User: The target is a winged helix-turn-helix transcriptional regulator from a Verrucomicrobiae bacterium, possibly just one domain of it.

Target sequence: MAESPHPRSEVEHLFHLLSRAHHQMLAALQREIGHQKVDGGFQPGMRHLICALFEDEGVTVSELASRLSMAKSSVTGAVRRMESAGLVELAPDPRDLRLRRVRLTKAGHSLRPACAKIDEAISQRLEGAFTAEERDQVISLLDRLITAMSAPEE

Starting minibinder: SELKHEFLLAAKEFKKGGINSVPQKKYTVALLEDMVESGAYNELTDSEKKLFKAMYKTLKAEIKEAEQ

Structure prediction before any mutation:
């Protein structure tokens, strides 16, 4: 309950910090992409989708959206833009032709070494800012926040 | 909006000459088109709209030239 002096300002501050952290991570990715001279259409805004596809290809847009905690419309848009760029392709599921599955093209797969270099550079910045224990704590707290804000599972 | 934020990042790269591969150019053009279709373009300032239009024209011409 609720009669703390500024309950809405604390929630707004949390959203502000999360938004800034996200944008700063994207900015760091953008700087690192420039330093690594990555070709092949790698943009910071699509990194999380590409990384998910390296780990689990042949997934639906709904599965990607769920795994990334993104609106389905946002994932659909990003996947379409990646398809336009020649980085992914969509194919019908052989068992259910209504489902479209997302796979990396050869060009999409060619981004894996550059993504690994970018990930290592970002990891080094995190190691300079946080102990290993602190990194584990941040990840744990963010996972709990994500769960707390998620719709009930069905 | 999320599209506006992604545009601002792409605009920064464009101004630095950092949108160099055909896939990067195509992804960026698709982003710009999505901004118009969604209405996110209307969230841009006049200065940002001017840059948007320059990006669209330049990148489309470069894609066409590269695909000759």

Where do they meet?

Advisor: The binder's first helix lies against target His23, Leu26 and Gln30. Its second runs from the target loop around Gly40 and Gln43, past Met46, to the helix bearing Arg80, Arg81 and Ala85. The structures and binding effects that follow are computed, and none is measured.

User: Binder Ala30 rests against target Arg81. With asparagine in its place, does the variant bind more tightly or more loosely?

Advisor: More loosely, by prediction. No reliable binding pose emerges, so I can only infer that the larger, polar side chain crowds Arg81.

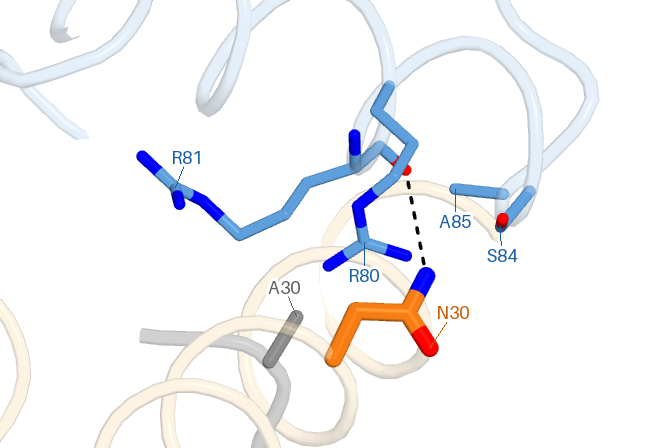
Asparagine in place of Ala30 near target Arg80, Arg81, Ser84 and Ala85, with the old side chain gray, the new one orange and target residues blue. Here and below, any dashes link polar atoms that lie close in one sampled model; some don't hold up in repeat predictions, and the text doesn't count them.

User: Leu51, in the binder's third helix, has no lasting target contact. Would isoleucine there bind better or worse?

Advisor: Better in the model, making this the running best. Isoleucine also stays off the target, and binder His5 loses its contact with target His23. The contacts don't explain the gain; the binder's own helices may pack differently.

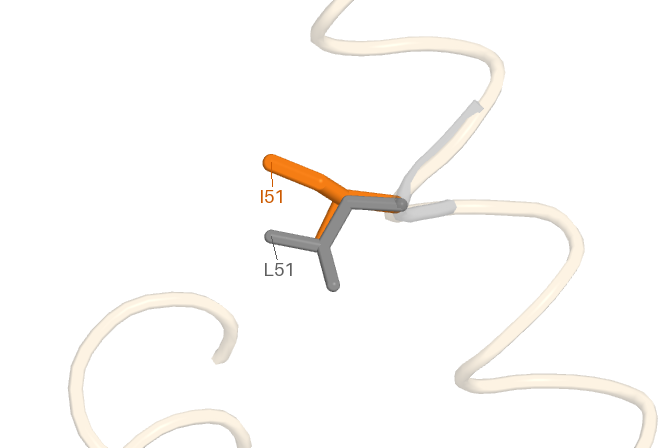
Isoleucine in place of Leu51, with no target residue near enough to draw.

User: Binder Asp34 forms salt bridges with target Arg80 and Arg81. How does valine in its place change affinity?

Advisor: It lowers predicted affinity sharply, leaving no dependable pose. Valine probably fails to give the arginines a polar partner.

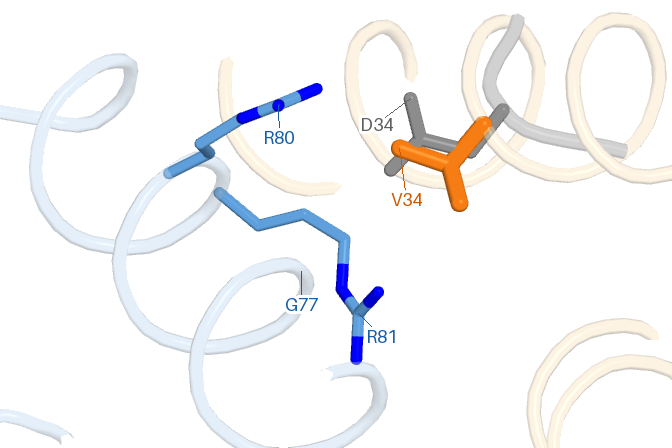
Valine in place of Asp34, near target Gly77, Arg80 and Arg81.

User: Binder Glu6 also makes a salt bridge to target Arg81. Is binding tighter or looser with aspartate?

Advisor: Neither; it is expected to bind about as well. The shorter acid only grazes Arg81, so that bridge seems dispensable in this design.

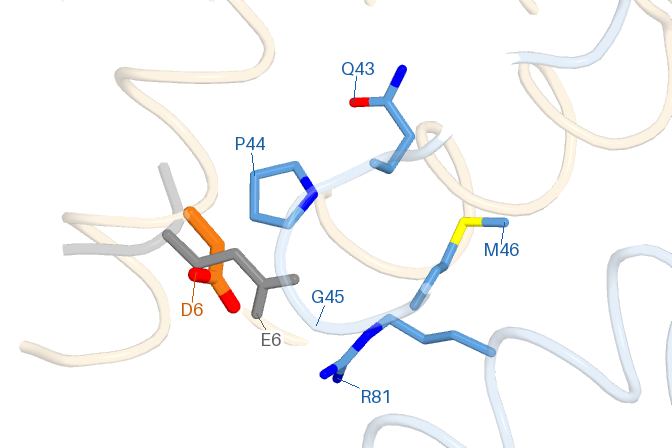
Aspartate in place of Glu6, near target Gln43, Pro44, Gly45, Met46 and Arg81.

User: Binder Glu13 leans on target Gln30. Would aspartate do better or worse?

Advisor: About the same, by prediction. It just brushes target Gln30 and Gln43, suggesting that close packing here matters little.

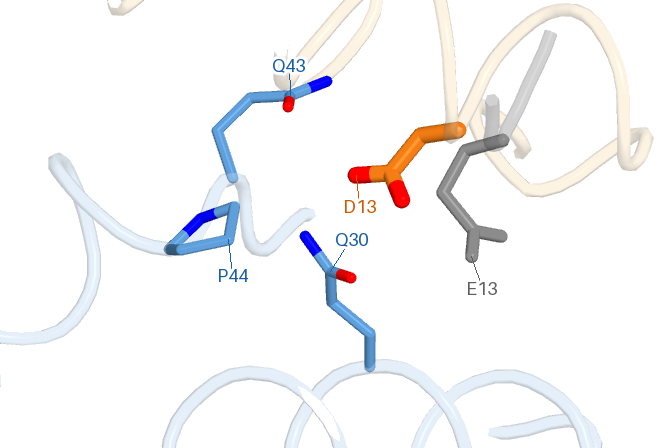
Aspartate in place of Glu13, near target Gln30, Gln43 and Pro44.

User: How does lysine in place of that same Glu13 change affinity?

Advisor: Modelled affinity falls steeply. Lysine brushes the same two glutamines, but elsewhere binder Glu2, Pro23 and Lys26 lose contacts while Leu9 and Tyr27 gain some. Since aspartate is tolerated, positive charge is the likely trouble, perhaps because this target face is rich in arginine.

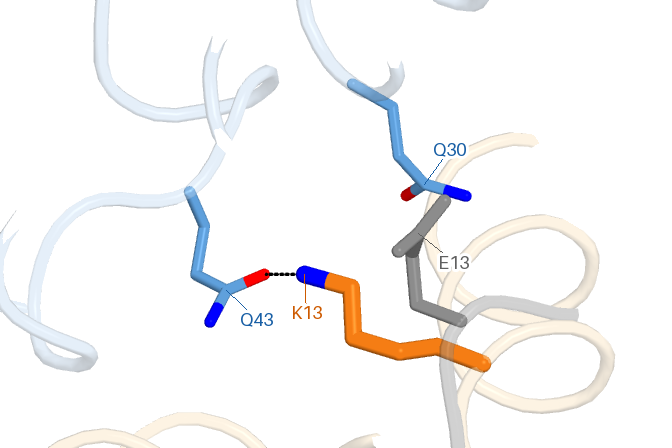
Lysine in place of Glu13, near target Gln30 and Gln43.

User: Does serine in place of Glu6, the partner of target Arg81, tighten or loosen binding?

Advisor: Neither, in the model. Serine keeps no steady target contact, so this design apparently manages without the charge.

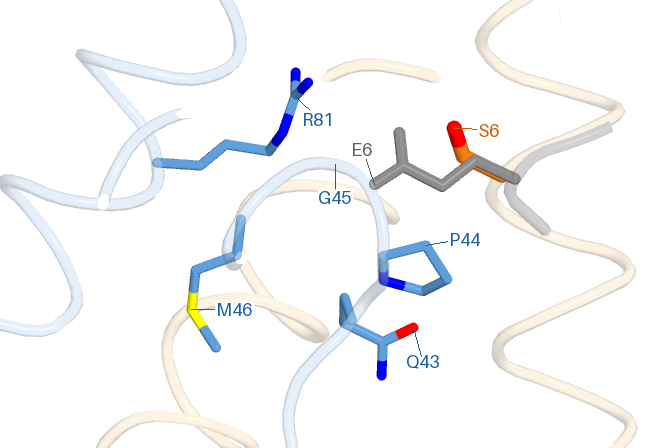
Serine in place of Glu6, near target Gln43, Pro44, Gly45, Met46 and Arg81.

User: Would phenylalanine in place of Glu6 be better or worse?

Advisor: It is predicted to be much the same. The ring hardly reaches target Arg81, while binder Leu9 picks up target Gln30. In this pose there seems to be room for bulk, but no reward.

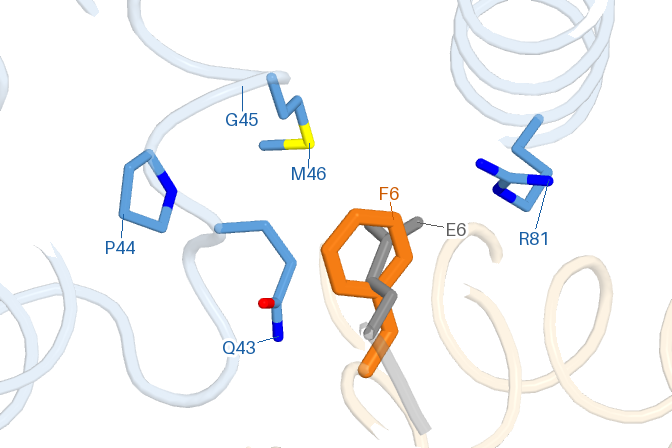
Phenylalanine in place of Glu6, near target Gln43, Pro44, Gly45, Met46 and Arg81.

User: Binder Lys26 sits against target Ala85. What does tyrosine there do to affinity?

Advisor: It probably lowers it, the model says. Tyrosine touches the same alanine, so the contacts leave the loss unexplained.

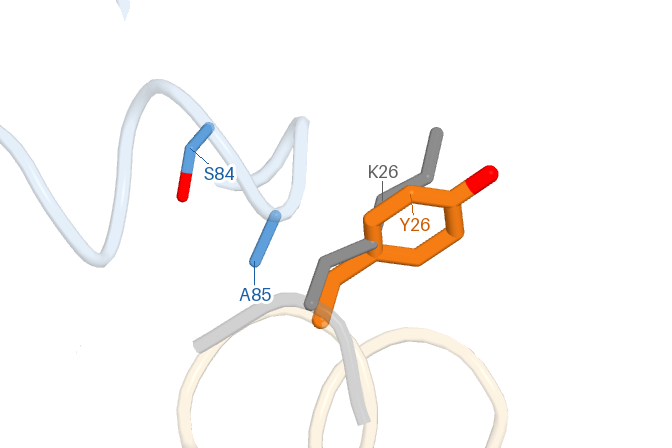
Tyrosine in place of Lys26, near target Ser84 and Ala85.

User: Binder Tyr27 nestles among target Gln43, Met46, Arg81 and Met82, and hydrogen-bonds to Arg81. Is leucine tighter or looser?

Advisor: Looser, by prediction. Leucine keeps those neighbours and adds target Gly41, Ala85 and Leu87, but the hydrogen bond goes, as does one from binder Thr28 to target Gln43. A broad ring with a polar tip likely suits this partly oily, partly polar pocket better.

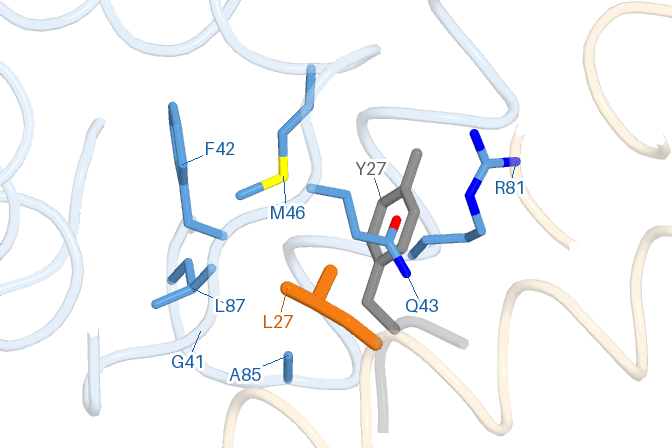
Leucine in place of Tyr27, near target Gln43, Met46, Arg81, Ala85 and Leu87.

User: In the running best, binder Leu9 touches target Pro44. Would isoleucine bind better or worse?

Advisor: Neither, as modelled. It keeps the Pro44 contact, though binder Thr28 loses its hydrogen bond to target Gln43. Either oily shape seems to serve.

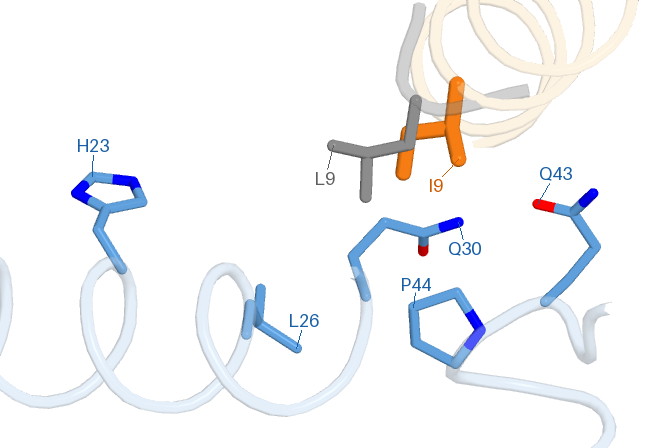
Isoleucine in place of Leu9, near target His23, Leu26, Gln30, Gln43 and Pro44.

User: Binder Leu3 only skims target Arg81. How does tyrosine there affect affinity?

Advisor: Predicted affinity drops. Tyrosine skims Arg81 just as lightly, so the interface offers no clear reason.

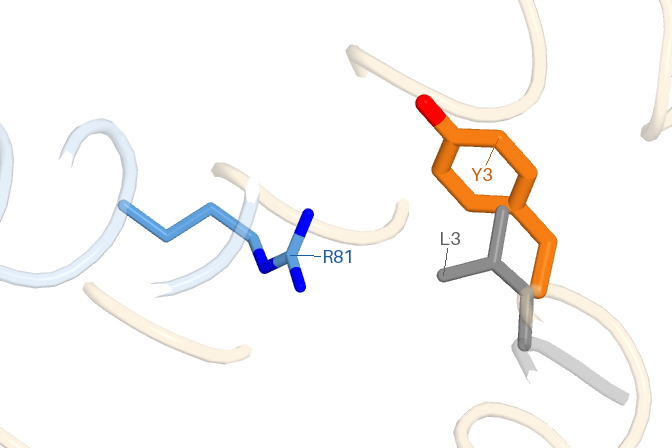
Tyrosine in place of Leu3, near target Arg81.

User: Binder Ala10 lightly touches target Gln43. Does glycine make binding tighter or looser?

Advisor: It is expected to bind about as well. The faint contact remains, and the methyl group apparently contributes little.

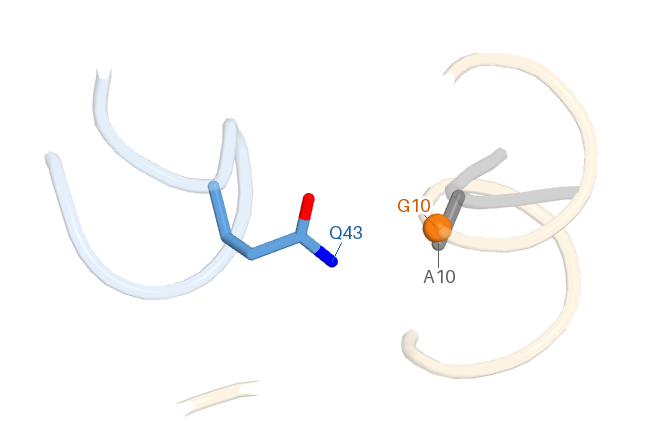
Glycine in place of Ala10, near target Gln43.

User: Would glutamine in place of Asp34, which bridges target Arg80 and Arg81, be better or worse?

Advisor: About the same, by prediction. Glutamine gives up the salt bridges but hydrogen-bonds to Arg81 and the backbone of target Gly77, lying against both. Taken with valine, this suggests the position needs hydrogen bonding more than charge.

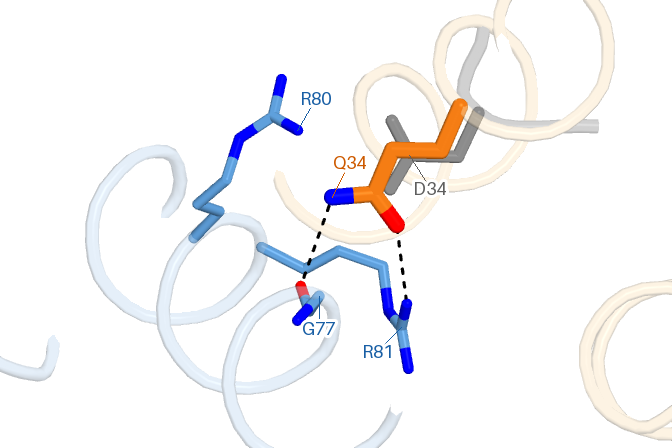
Glutamine in place of Asp34, near target Gly77, Arg80 and Arg81.

User: Binder Thr28 hydrogen-bonds to target Gln43. How does leucine in its place change affinity?

Advisor: It raises predicted affinity, and joins Ile51 in the running best. Leucine lies against Gln43, while binder Leu9 gains target Ala27 and Gln30. Binder Glu2 loses its hydrogen bond to target Ser74, and Glu6 its bridge to target Arg81. The first helix seems to resettle, with the added packing outweighing the lost polar links.

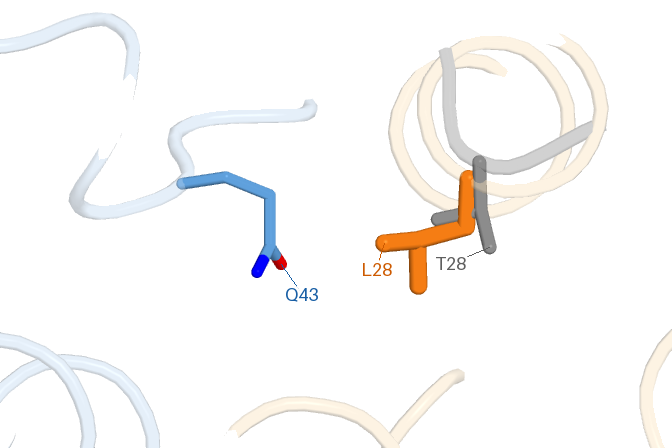
Leucine in place of Thr28, near target Gln43.

User: Binder Glu6 now hydrogen-bonds to the backbone of target Gly45. Does serine there bind more tightly or more loosely than this running best?

Advisor: Far more loosely, in the model. Serine scarcely touches target Gln43, and binder Leu9 comes away from target Leu26 and Ala27. The same swap was harmless earlier, so Glu6 probably anchors the first helix only in its resettled position.

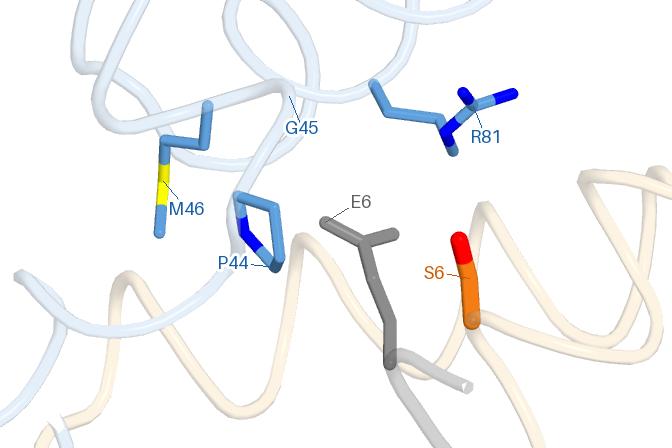
Serine in place of Glu6, near target Pro44, Gly45, Met46 and Arg81.

User: Binder His5 rests on target His23 and Leu26. Would leucine be better or worse?

Advisor: Better, by prediction, so this swap is kept. Leucine touches the same pair, and its nonpolar side chain likely matches target Leu26 better than histidine does.

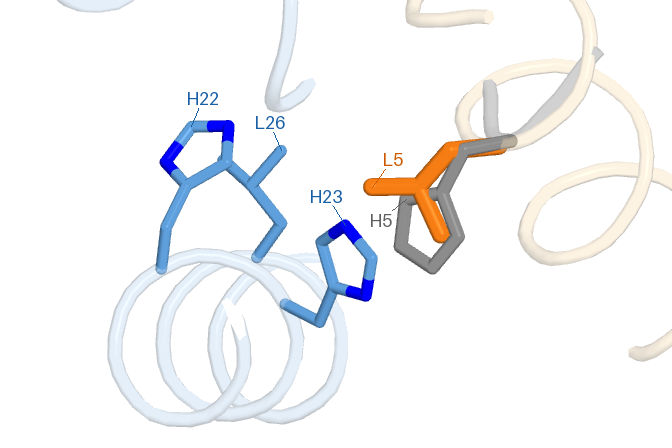
Leucine in place of His5, near target His22, His23 and Leu26.

User: Which design comes out best overall?

Advisor: The one with Leu5, Leu28 and Ile51. It has a confidently modelled interface and is predicted to bind far better than the start.

Final sequence: SELKLEFLLAAKEFKKGGINSVPQKKYLVALLEDMVESGAYNELTDSEKKIFKAMYKTLKAEIKEAEQ

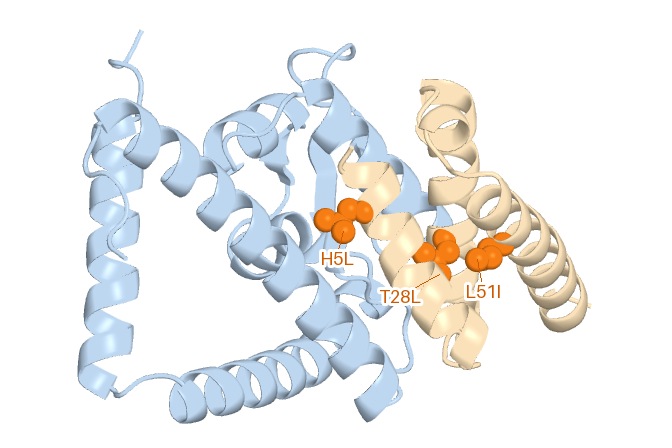
The final complex, with the target pale blue, the binder pale orange and the changed side chains as orange spheres.

User: What does this target want from a binder?

Advisor: On the binder's first helix, the predictions favor oily side chains at 5 and 9, covering target His23, Leu26, Ala27 and Gln30. They favor glutamate at 6, reaching target Gly45 once Leu28 is present, and either acid at 13.

On the second helix, they favor tyrosine at 27 in the pocket by target Met46 and Arg81, leucine at 28 against target Gln43, a small alanine at 30, and aspartate or glutamine at 34 facing the target's arginines. Binder Pro23, Gln24 and Leu31 also make contact but are untested. Away from the interface, isoleucine is preferred at 51.

The predictions argue most strongly against lysine at 13, valine at 34 and, alongside Leu28, serine at 6. They also disfavor asparagine at 30, leucine at 27 and tyrosine at 3 or 26.